Designing a minibinder against an endolysin

The target is an endolysin, a type of enzyme that bacteriophages use to break down bacterial cell walls. Its binding site here spans several helices and loops, mixing small nonpolar patches with charged side chains and exposed backbone.

The target sequence, which may be one domain of the protein: MNNLKPGSAFHKLCEESEGNYLTAYPDPASPLGKALRRANIRVTGYTSLPGWQKLSGAPWTIGIGHTGSVDGKPVAPGMTITKEKSYALLDQDAATAARAVNKSVVVPLNQNQFDALVDFTFNLGVGNFQSSTLLKKLNARDYRGAAEEFLRWNRAGGEVLPGLTKRRKAERSLFLS

The starting design, a 74-residue helical minibinder: MEDSIATLLSSPGEPPPKTSEEFKELFKRSYERLRKKYEAGGGNAGLTPREQNAYRQMRRLLRQNELGLLELFA

Modelled complex:
């Protein structure tokens, strides 16, 4: 059982894969998002669209994919946060994933290995991590074999996604560094 | 197993989608269902932890327009 906390390498990895937006923006699939796309306006420029207030932009997102409360307030148009707050929200959002990694991995981890596994688990879900061949190999002290298992988790709907492949490679690189 | 997104979206016991078109149908159905729950429940509080994770991953795929998924919401 490990007892690590997510570090700056996790923040950087997750931010690079999911983006980090310090001002709230609307969902691209919402009515507001559709209107913005049709007007060739980035979702972050939503205030430039006449009548934007009359269209639903839910769910509003801030930071690194955060849609939960921020200091007791829901994410809403006009909300801003600092970069430091964004990372704090990410730590909160990833807490379940971090606990699962600490509990499930019964061999020693360094900070880089931990951070890579937290990103993997945060992105793919606790269930997928806990049932993975990656975890089985890692708990058998096969660190290199576990590192290769990251690369297998790059599909959605039966198709390889370039964004998932890139993220898995970054996780593997961090794990091995 | 390696197709974690399909697994995350599927109901327990439901077979995973076999084709890209089946996945897109599941995606749209799941996204609309979770958006309704999110709005009705006052945000993430209206979703279970598993649903919150699934919804976050779907929003990421849409933001990045992976597989052209935004076309489902044109």
């Amino acid at each position: 059982m490990n007892n690590l906390k997510p570090g700056s390498a996790f923040h950087k990895l997750c931010e690079e894969s999911e983006g980090n937006y310090l001002t709230a923006y609307p969902d691209p699939a919402s009515p507001l998002g559709k209107a913005l796309r049709r007007a060739n306006i980035r979702v972050t420029g939503y205030t430039s669209l006449p009548g934007w207030q009359k269209l639903s932009g839910a769910p509003w997102t801030i930071g690194i994919g955060h849609t939960g409360s921020v200091d007791g307030k829901p994410v809403a148009p006009g909300m801003t946060i600092t970069k430091e707050k964004s990372y704090a929200l990410l730590d909160q959002d990833a807490a379940t994933a971090a606990r699962a990694v600490n509990k499930s991995v019964v061999v020693p981890l360094n900070q880089n290995q931990f951070d890579a596994l937290v990103d993997f688990t945060f992105n793919l879900g606790v269930g997928n991590f806990q049932s993975s061949t990656l975890l089985k190999k890692l708990n058998a002290r096969d660190y290199r074999g576990a590192a290769e298992e990251f690369l297998r988790w790059n599909r959605a709907g039966g198709e390889v996604l370039p964004g998932l492949t890139k993220r898995r490679k970054a996780e593997r690189s961090l794990f091995l560094s | 197993m390696e197709d974690s997104i399909a697994t995350l979206l599927s109901s327990p016991g439901e077979p995973p989608p076999k084709t890209s078109e089946e996945f897109k149908e599941l995606f749209k159905r799941s996204y609309e269902r979770l958006r309704k729950k999110y709005e009705a429940g006052g945000g993430n509080a209206g979703l279970t932890p598993r649903e919150q994770n699934a919804y976050r991953q779907m929003r990421r795929l849409l933001r990045q327009n992976e597989l052209g998924l935004l076309e489902l919401f044109a």

Every structure and binding verdict here comes from computation rather than measurement. Each candidate is made from the running best, initially the starting design, and compared with it. Edits carry forward only when predicted affinity increases.

The first candidate changes leucine 70 to histidine in the binder's fourth helix, and predicted affinity decreases. Leucine rests against the target's Pro28, Ala29 and Arg37, while histidine keeps only Arg37, adding a backbone hydrogen bond there. A polar ring probably suits this small nonpolar patch less well.

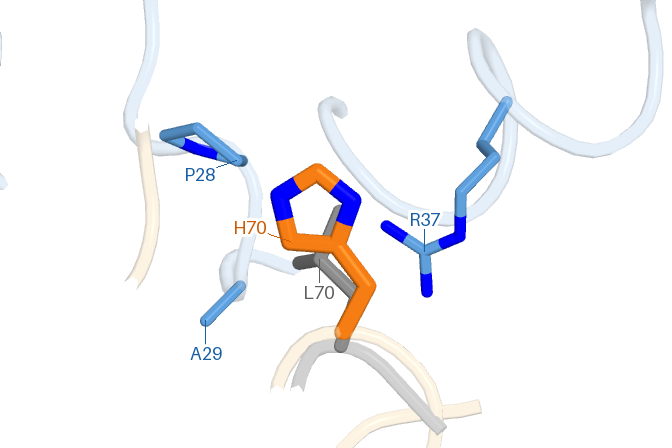
Leucine 70 to histidine, with the old side chain in gray, the new one in orange and target Pro28, Ala29 and Arg37 in blue. Only one of the repeated predictions is pictured each time, with dashes for its possible hydrogen bonds; the text counts only contacts that most of the models share.

Arginine 35 to lysine, in the second helix, is predicted to be tolerated. Arginine only grazes target Ala29 and Ala58, and lysine is similarly loose beside target Ala58 and Pro59. The charge is preserved, and there seems to be little contact to lose.

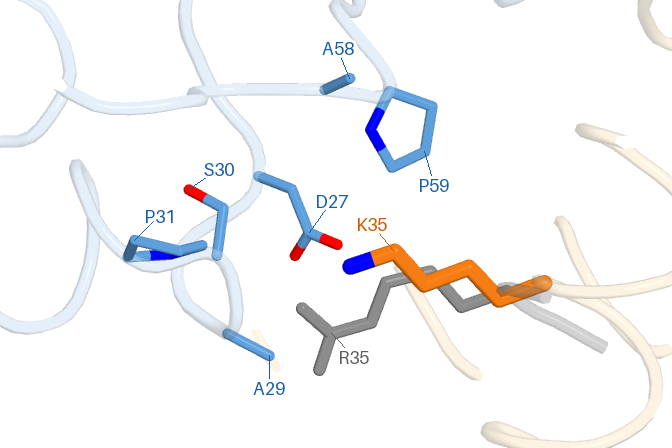
Arginine 35 to lysine, near target Ala29, Ala58 and Pro59.

Pairing arginine 56 to isoleucine in the third helix with phenylalanine 73 to tyrosine in the fourth is predicted to be damaging. Binder Arg56 lies against target Phe122, whereas the shorter isoleucine finds no lasting partner. Tyrosine keeps phenylalanine's contacts with target Ala29 and Arg37. Suspicion falls on position 56, though this pair alone cannot settle it.

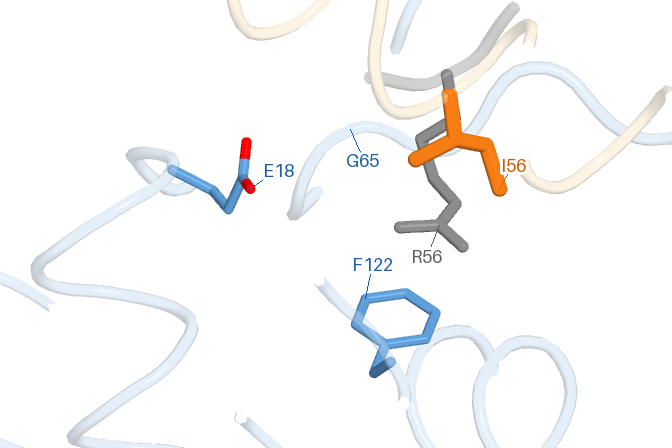
Arginine 56 to isoleucine, with target Glu18, Gly65 and Phe122.

With phenylalanine 23 to valine in the second helix, predicted affinity decreases. The ring covers target Ala156 and Gly157, but valine reaches only the glycine. Binder Ser4 also trades its packing against target Leu124 and Trp153 for a backbone hydrogen bond. A broad, flat side chain may fit better over this loop of small residues.

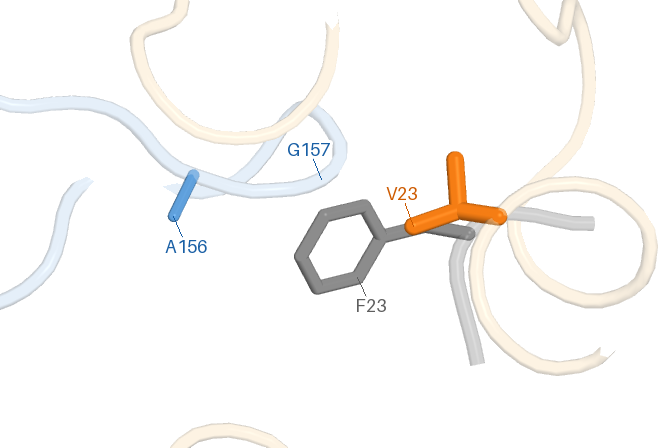
Phenylalanine 23 to valine, beside target Ala156 and Gly157.

Glutamate 2 to asparagine, in the binder's opening loop, leaves predicted affinity about the same. The salt bridge and packing with target Arg152 disappear, while contact with target Trp153 stays. Salt bridges exposed to water often contribute little, which may be the case here.

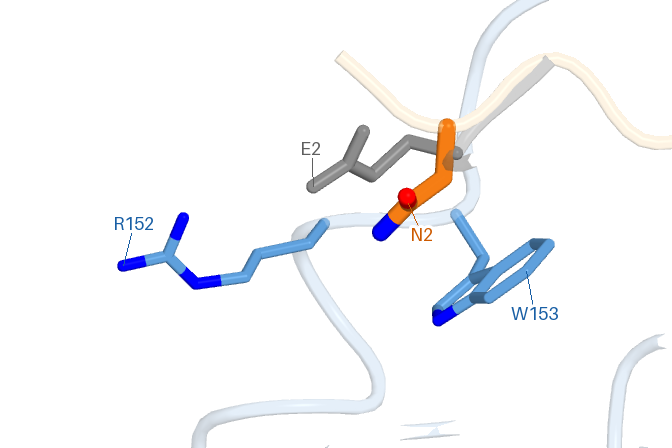
Glutamate 2 to asparagine, with target Arg152 and Trp153.

At the same position, glutamate 2 to glutamine is predicted to be tolerated. Glutamine has glutamate's length without its charge, and it too keeps target Trp153 while letting go of Arg152. Both neutral replacements suggest that this salt bridge is dispensable.

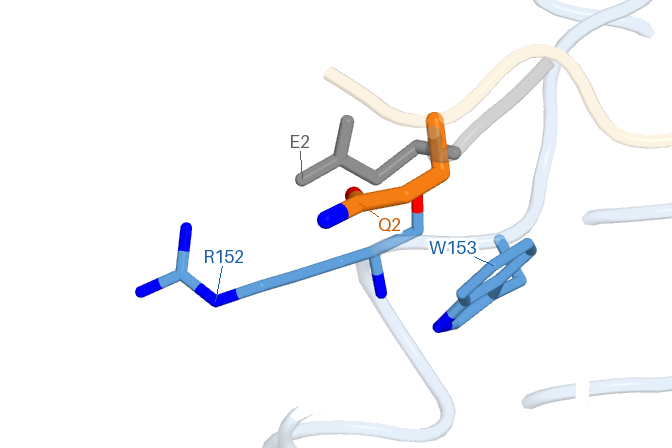
Glutamate 2 to glutamine, with target Arg152 and Trp153.

The next candidate changes phenylalanine 73 to threonine and alanine 74 to leucine at the binder's tail, and predicted affinity decreases. Phenylalanine sits against target Ala29 and makes a backbone hydrogen bond to target Arg37, while alanine just brushes the surface. Neither replacement holds a contact, and binder Leu67 and Leu70 lose packing too. The pair appears to loosen this whole end.

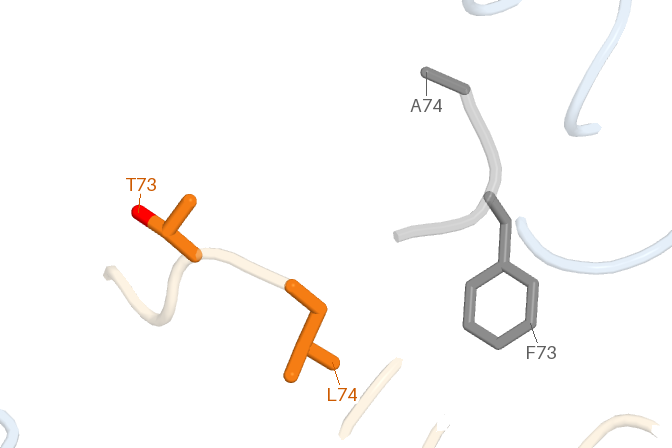
Phenylalanine 73 to threonine and alanine 74 to leucine, with the old binder overlaid on the new pose.

Arginine 59 to threonine in the third helix, together with leucine 70 to valine, is predicted to be tolerated. Threonine gives up arginine's contacts with target Pro59, Gly65 and Thr67, although a new salt bridge from binder Arg56 to target Asp93 may compensate. Valine keeps target Arg37 and, unlike histidine, Pro28, which fits a preference for a nonpolar side chain there.

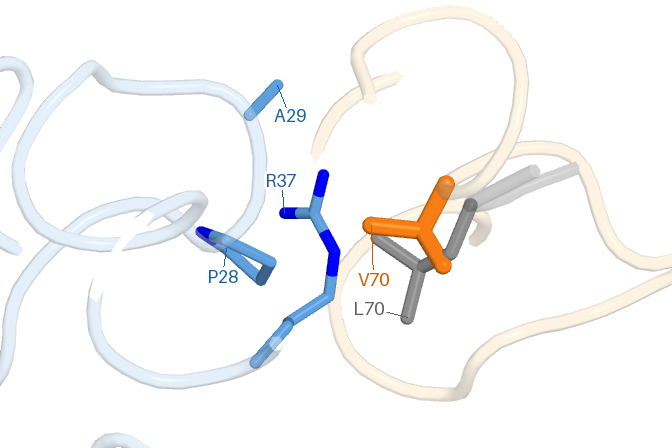
Leucine 70 to valine, beside target Pro28, Ala29 and Arg37.

Combining phenylalanine 23 to asparagine with arginine 63 to tyrosine, in the third helix, is predicted to be damaging. Asparagine hydrogen-bonds to the backbone of target Gly157 but, like valine, misses Ala156. Tyrosine drops arginine's hydrogen bonds to target Glu18 and Tyr25 and settles among target Tyr21, Tyr25 and Val43. The binder also shifts on the target, so neither edit can take the blame alone.

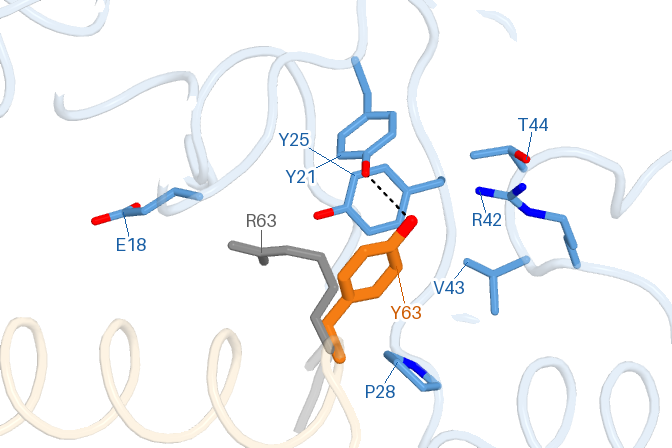
Arginine 63 to tyrosine, among target Glu18, Tyr21, Tyr25 and Val43.

In the opening loop, aspartate 3 to arginine and serine 4 to phenylalanine together leave predicted affinity essentially unchanged. Aspartate holds the target loop from Arg155 to Gly158, and serine touches target Leu124 and Trp153. Neither new residue stays in contact, but binder Leu9 and Ser11 take over Leu124 and Trp153 on the target, perhaps offsetting the loss.

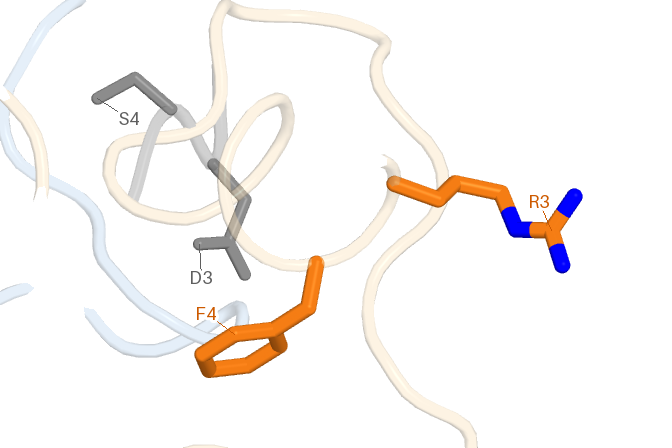
Aspartate 3 to arginine and serine 4 to phenylalanine, with the old binder overlaid on the new pose.

Phenylalanine 73 to tyrosine, now on its own, is predicted to be tolerated. Either ring lies against target Ala29, and the backbone hydrogen bond to target Arg37 survives. This points to arginine 56 to isoleucine as the likely source of harm in the earlier pair.

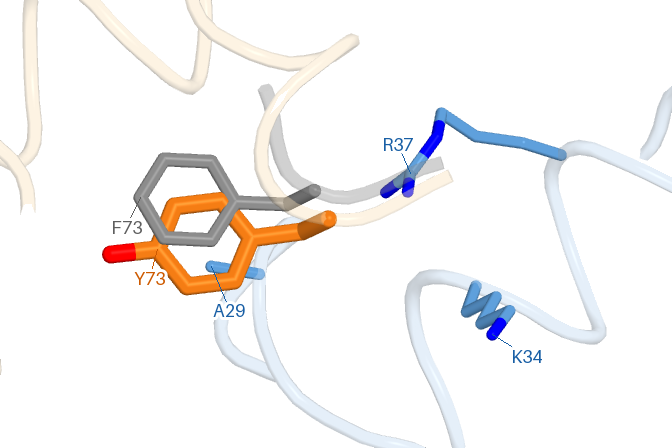
Phenylalanine 73 to tyrosine, near target Ala29, Lys34 and Arg37.

After tyrosine 31 to phenylalanine in the second helix, predicted affinity holds steady. Removing the hydroxyl removes a hydrogen bond to target Asp27, and the ring instead leans on target Ala29. The polar and nonpolar contacts seem a roughly even trade.

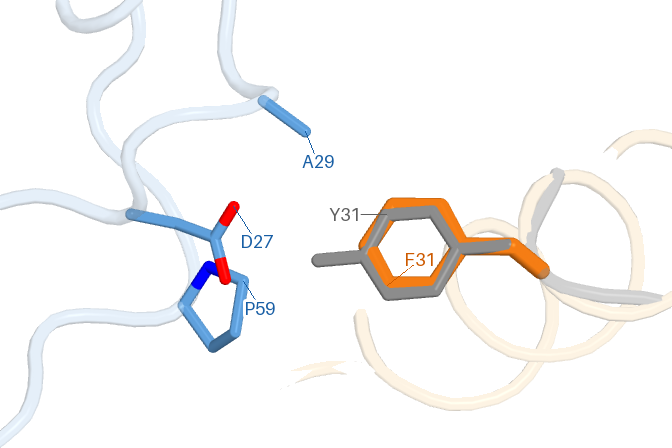
Tyrosine 31 to phenylalanine, with target Asp27, Ala29 and Pro59.

Further along that helix, glutamate 39 to alanine is predicted to be tolerated. Glutamate touches target Ala58, while alanine has no regular partner. Either that contact matters little, or new hydrogen bonds from binder Thr7, Arg35 and Arg63 make up for it.

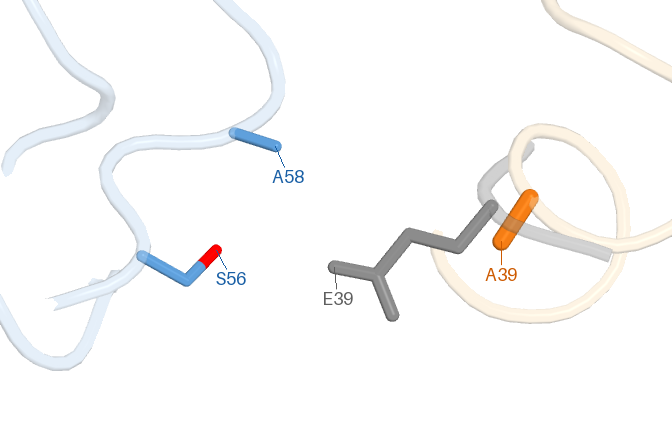
Glutamate 39 to alanine, near target Ser56 and Ala58.

Aspartate 3 to arginine, now on its own, is predicted to be advantageous, and this candidate becomes the running best. Where aspartate hydrogen-bonds to the backbone of target Gly157 and Gly158, arginine forms a salt bridge with target Glu149 and lies along Arg152 and Trp153. These gains apparently outweigh the nearby positive charge of Arg152, perhaps helped by binder Glu2 and Ser4, which now hydrogen-bond to the vacated loop. The earlier pairing shows no such benefit, suggesting that phenylalanine at position 4 prevents this arrangement.

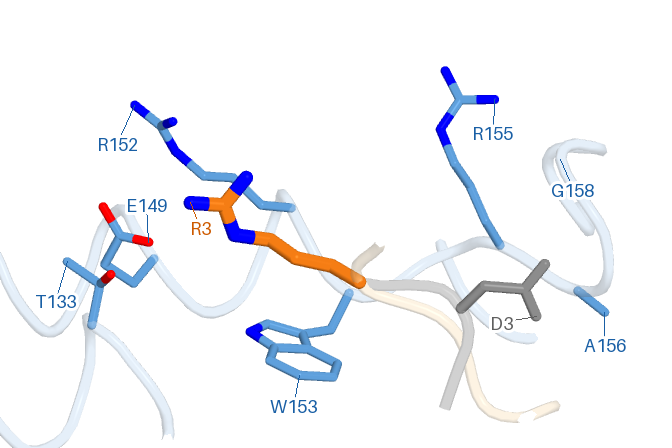
Aspartate 3 to arginine, with target Glu149, Arg152, Trp153 and Arg155.

With Arg3 in the binder, the next candidate changes arginine 60 to lysine and leucine 62 to glutamate in the third helix, and predicted affinity decreases sharply. Beforehand, the arginine touches target Glu18 close to Arg167, and the leucine skims target Asp27, Pro28 and Ala29. Afterward, the binder cannot be placed reliably, so no new contacts explain the result. Repulsion between glutamate and target Asp27 is only one possibility.

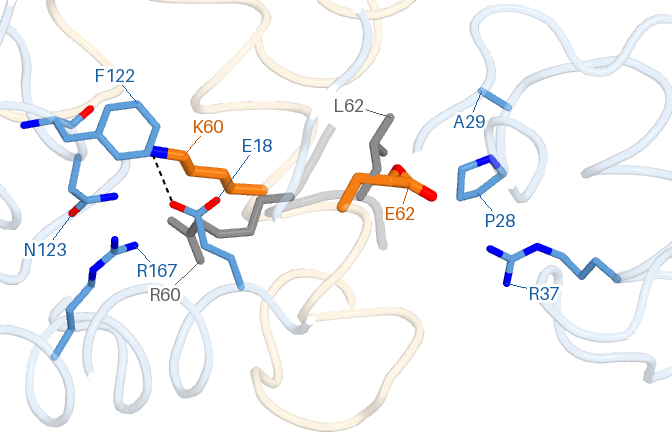
Arginine 60 to lysine and leucine 62 to glutamate, with target Glu18, Pro28, Ala29 and Arg167.

Arginine 63 to methionine is predicted to be tolerated. In the running best, this arginine hydrogen-bonds to target Tyr21 and the Glu18 backbone while resting against Tyr21 and Tyr25. Methionine loses those bonds but keeps both rings and adds target Pro28 and Val43. Nonpolar packing seems an adequate substitute, possibly aided by a new salt bridge from binder Arg59 to target Asp27.

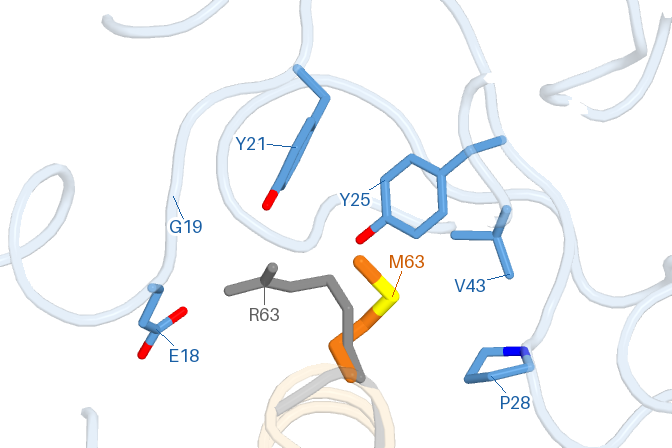
Arginine 63 to methionine, among target Glu18, Tyr21, Tyr25, Pro28 and Val43.

With glutamine 57 to leucine and arginine 60 to glutamine, both in the third helix, predicted affinity increases, and both edits join the running best. Position 57 gives up hydrogen bonds to target Glu18, Phe122 and Asn123 for only light contact with Asn123 and Leu164. At position 60, a positive charge beside target Arg167 gives way to a neutral amide that hydrogen-bonds to both Arg167 and Asn123. Relief of repulsion is a plausible explanation, but neither edit is tried alone.

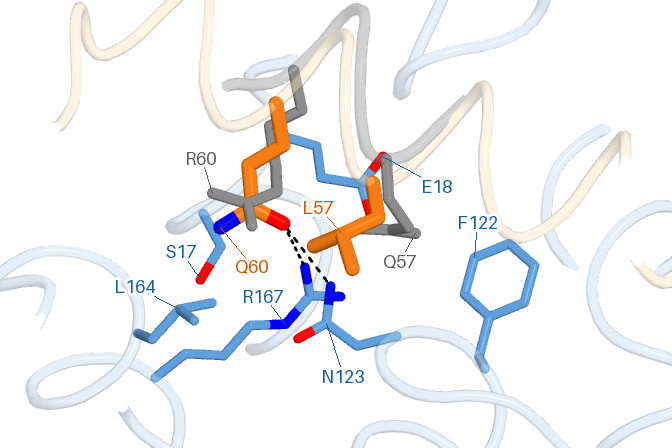
Glutamine 57 to leucine and arginine 60 to glutamine, with target Glu18, Asn123, Leu164 and Arg167.

In the first helix, isoleucine 5 to serine together with leucine 8 to isoleucine is predicted to be damaging. Binder Ile5 nestles against target Ala156 and Leu164 and shares a backbone hydrogen bond with Arg155, while binder Leu8 covers target Leu124. Serine hardly reaches the target, and the new isoleucine makes no consistent contact. Lost nonpolar packing is the likely cost, though each edit's share is unknown.

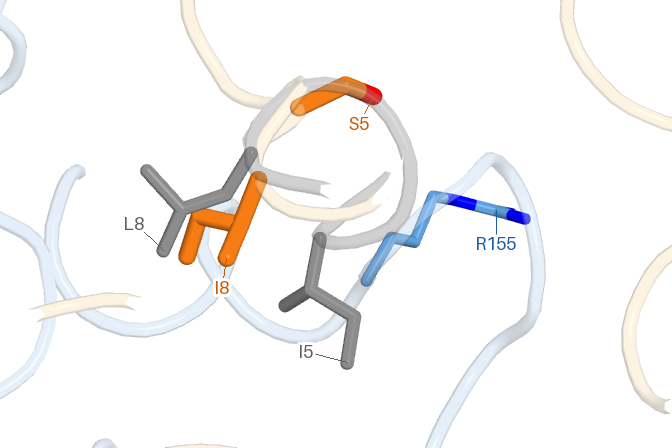
Isoleucine 5 to serine and leucine 8 to isoleucine near target Arg155, with the old binder overlaid on the new pose.

The best design overall carries aspartate 3 to arginine, glutamine 57 to leucine and arginine 60 to glutamine. Its predicted binding ranks far above that of the start, and its interface is modelled with confidence.

Its sequence: MERSIATLLSSPGEPPPKTSEEFKELFKRSYERLRKKYEAGGGNAGLTPREQNAYRLMRQLLRQNELGLLELFA

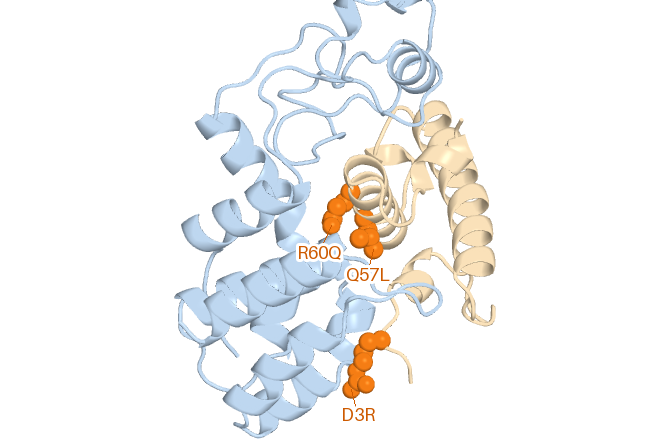
The whole final complex, with the target in pale blue, the binder in pale orange and the side chains that differ from the start as orange spheres.

Against this target, the predictions favor a binder with a polar center and nonpolar packing on either side. In the center, binder Arg56 forms salt bridges with target Glu18 and Asp93 and lies against Phe122. Neutral Gln60, accompanied in the binder by Leu57, hydrogen-bonds to target Asn123 and Arg167.

Toward the binder's N-terminus, they favor arginine at position 3 to reach target Glu149 and Trp153, nonpolar Ile5 and Leu8 to cover target Leu164 and Leu124, and a large ring at position 23 over target Ala156. At the other end, they favor leucine or valine at 70 against target Pro28, and phenylalanine or tyrosine at 73 against target Ala29. Binder positions 2, 31, 35, 39, 59 and 63 each accept at least one substitute, even when a hydrogen bond or salt bridge is lost.

The predictions argue against shrinking position 23, putting isoleucine at 56 or histidine at 70, and placing phenylalanine at 4 beside Arg3. They also disfavor the paired edits that strip packing from the first helix or the tail, asparagine at 23 with tyrosine at 63, and above all lysine at 60 with glutamate at 62.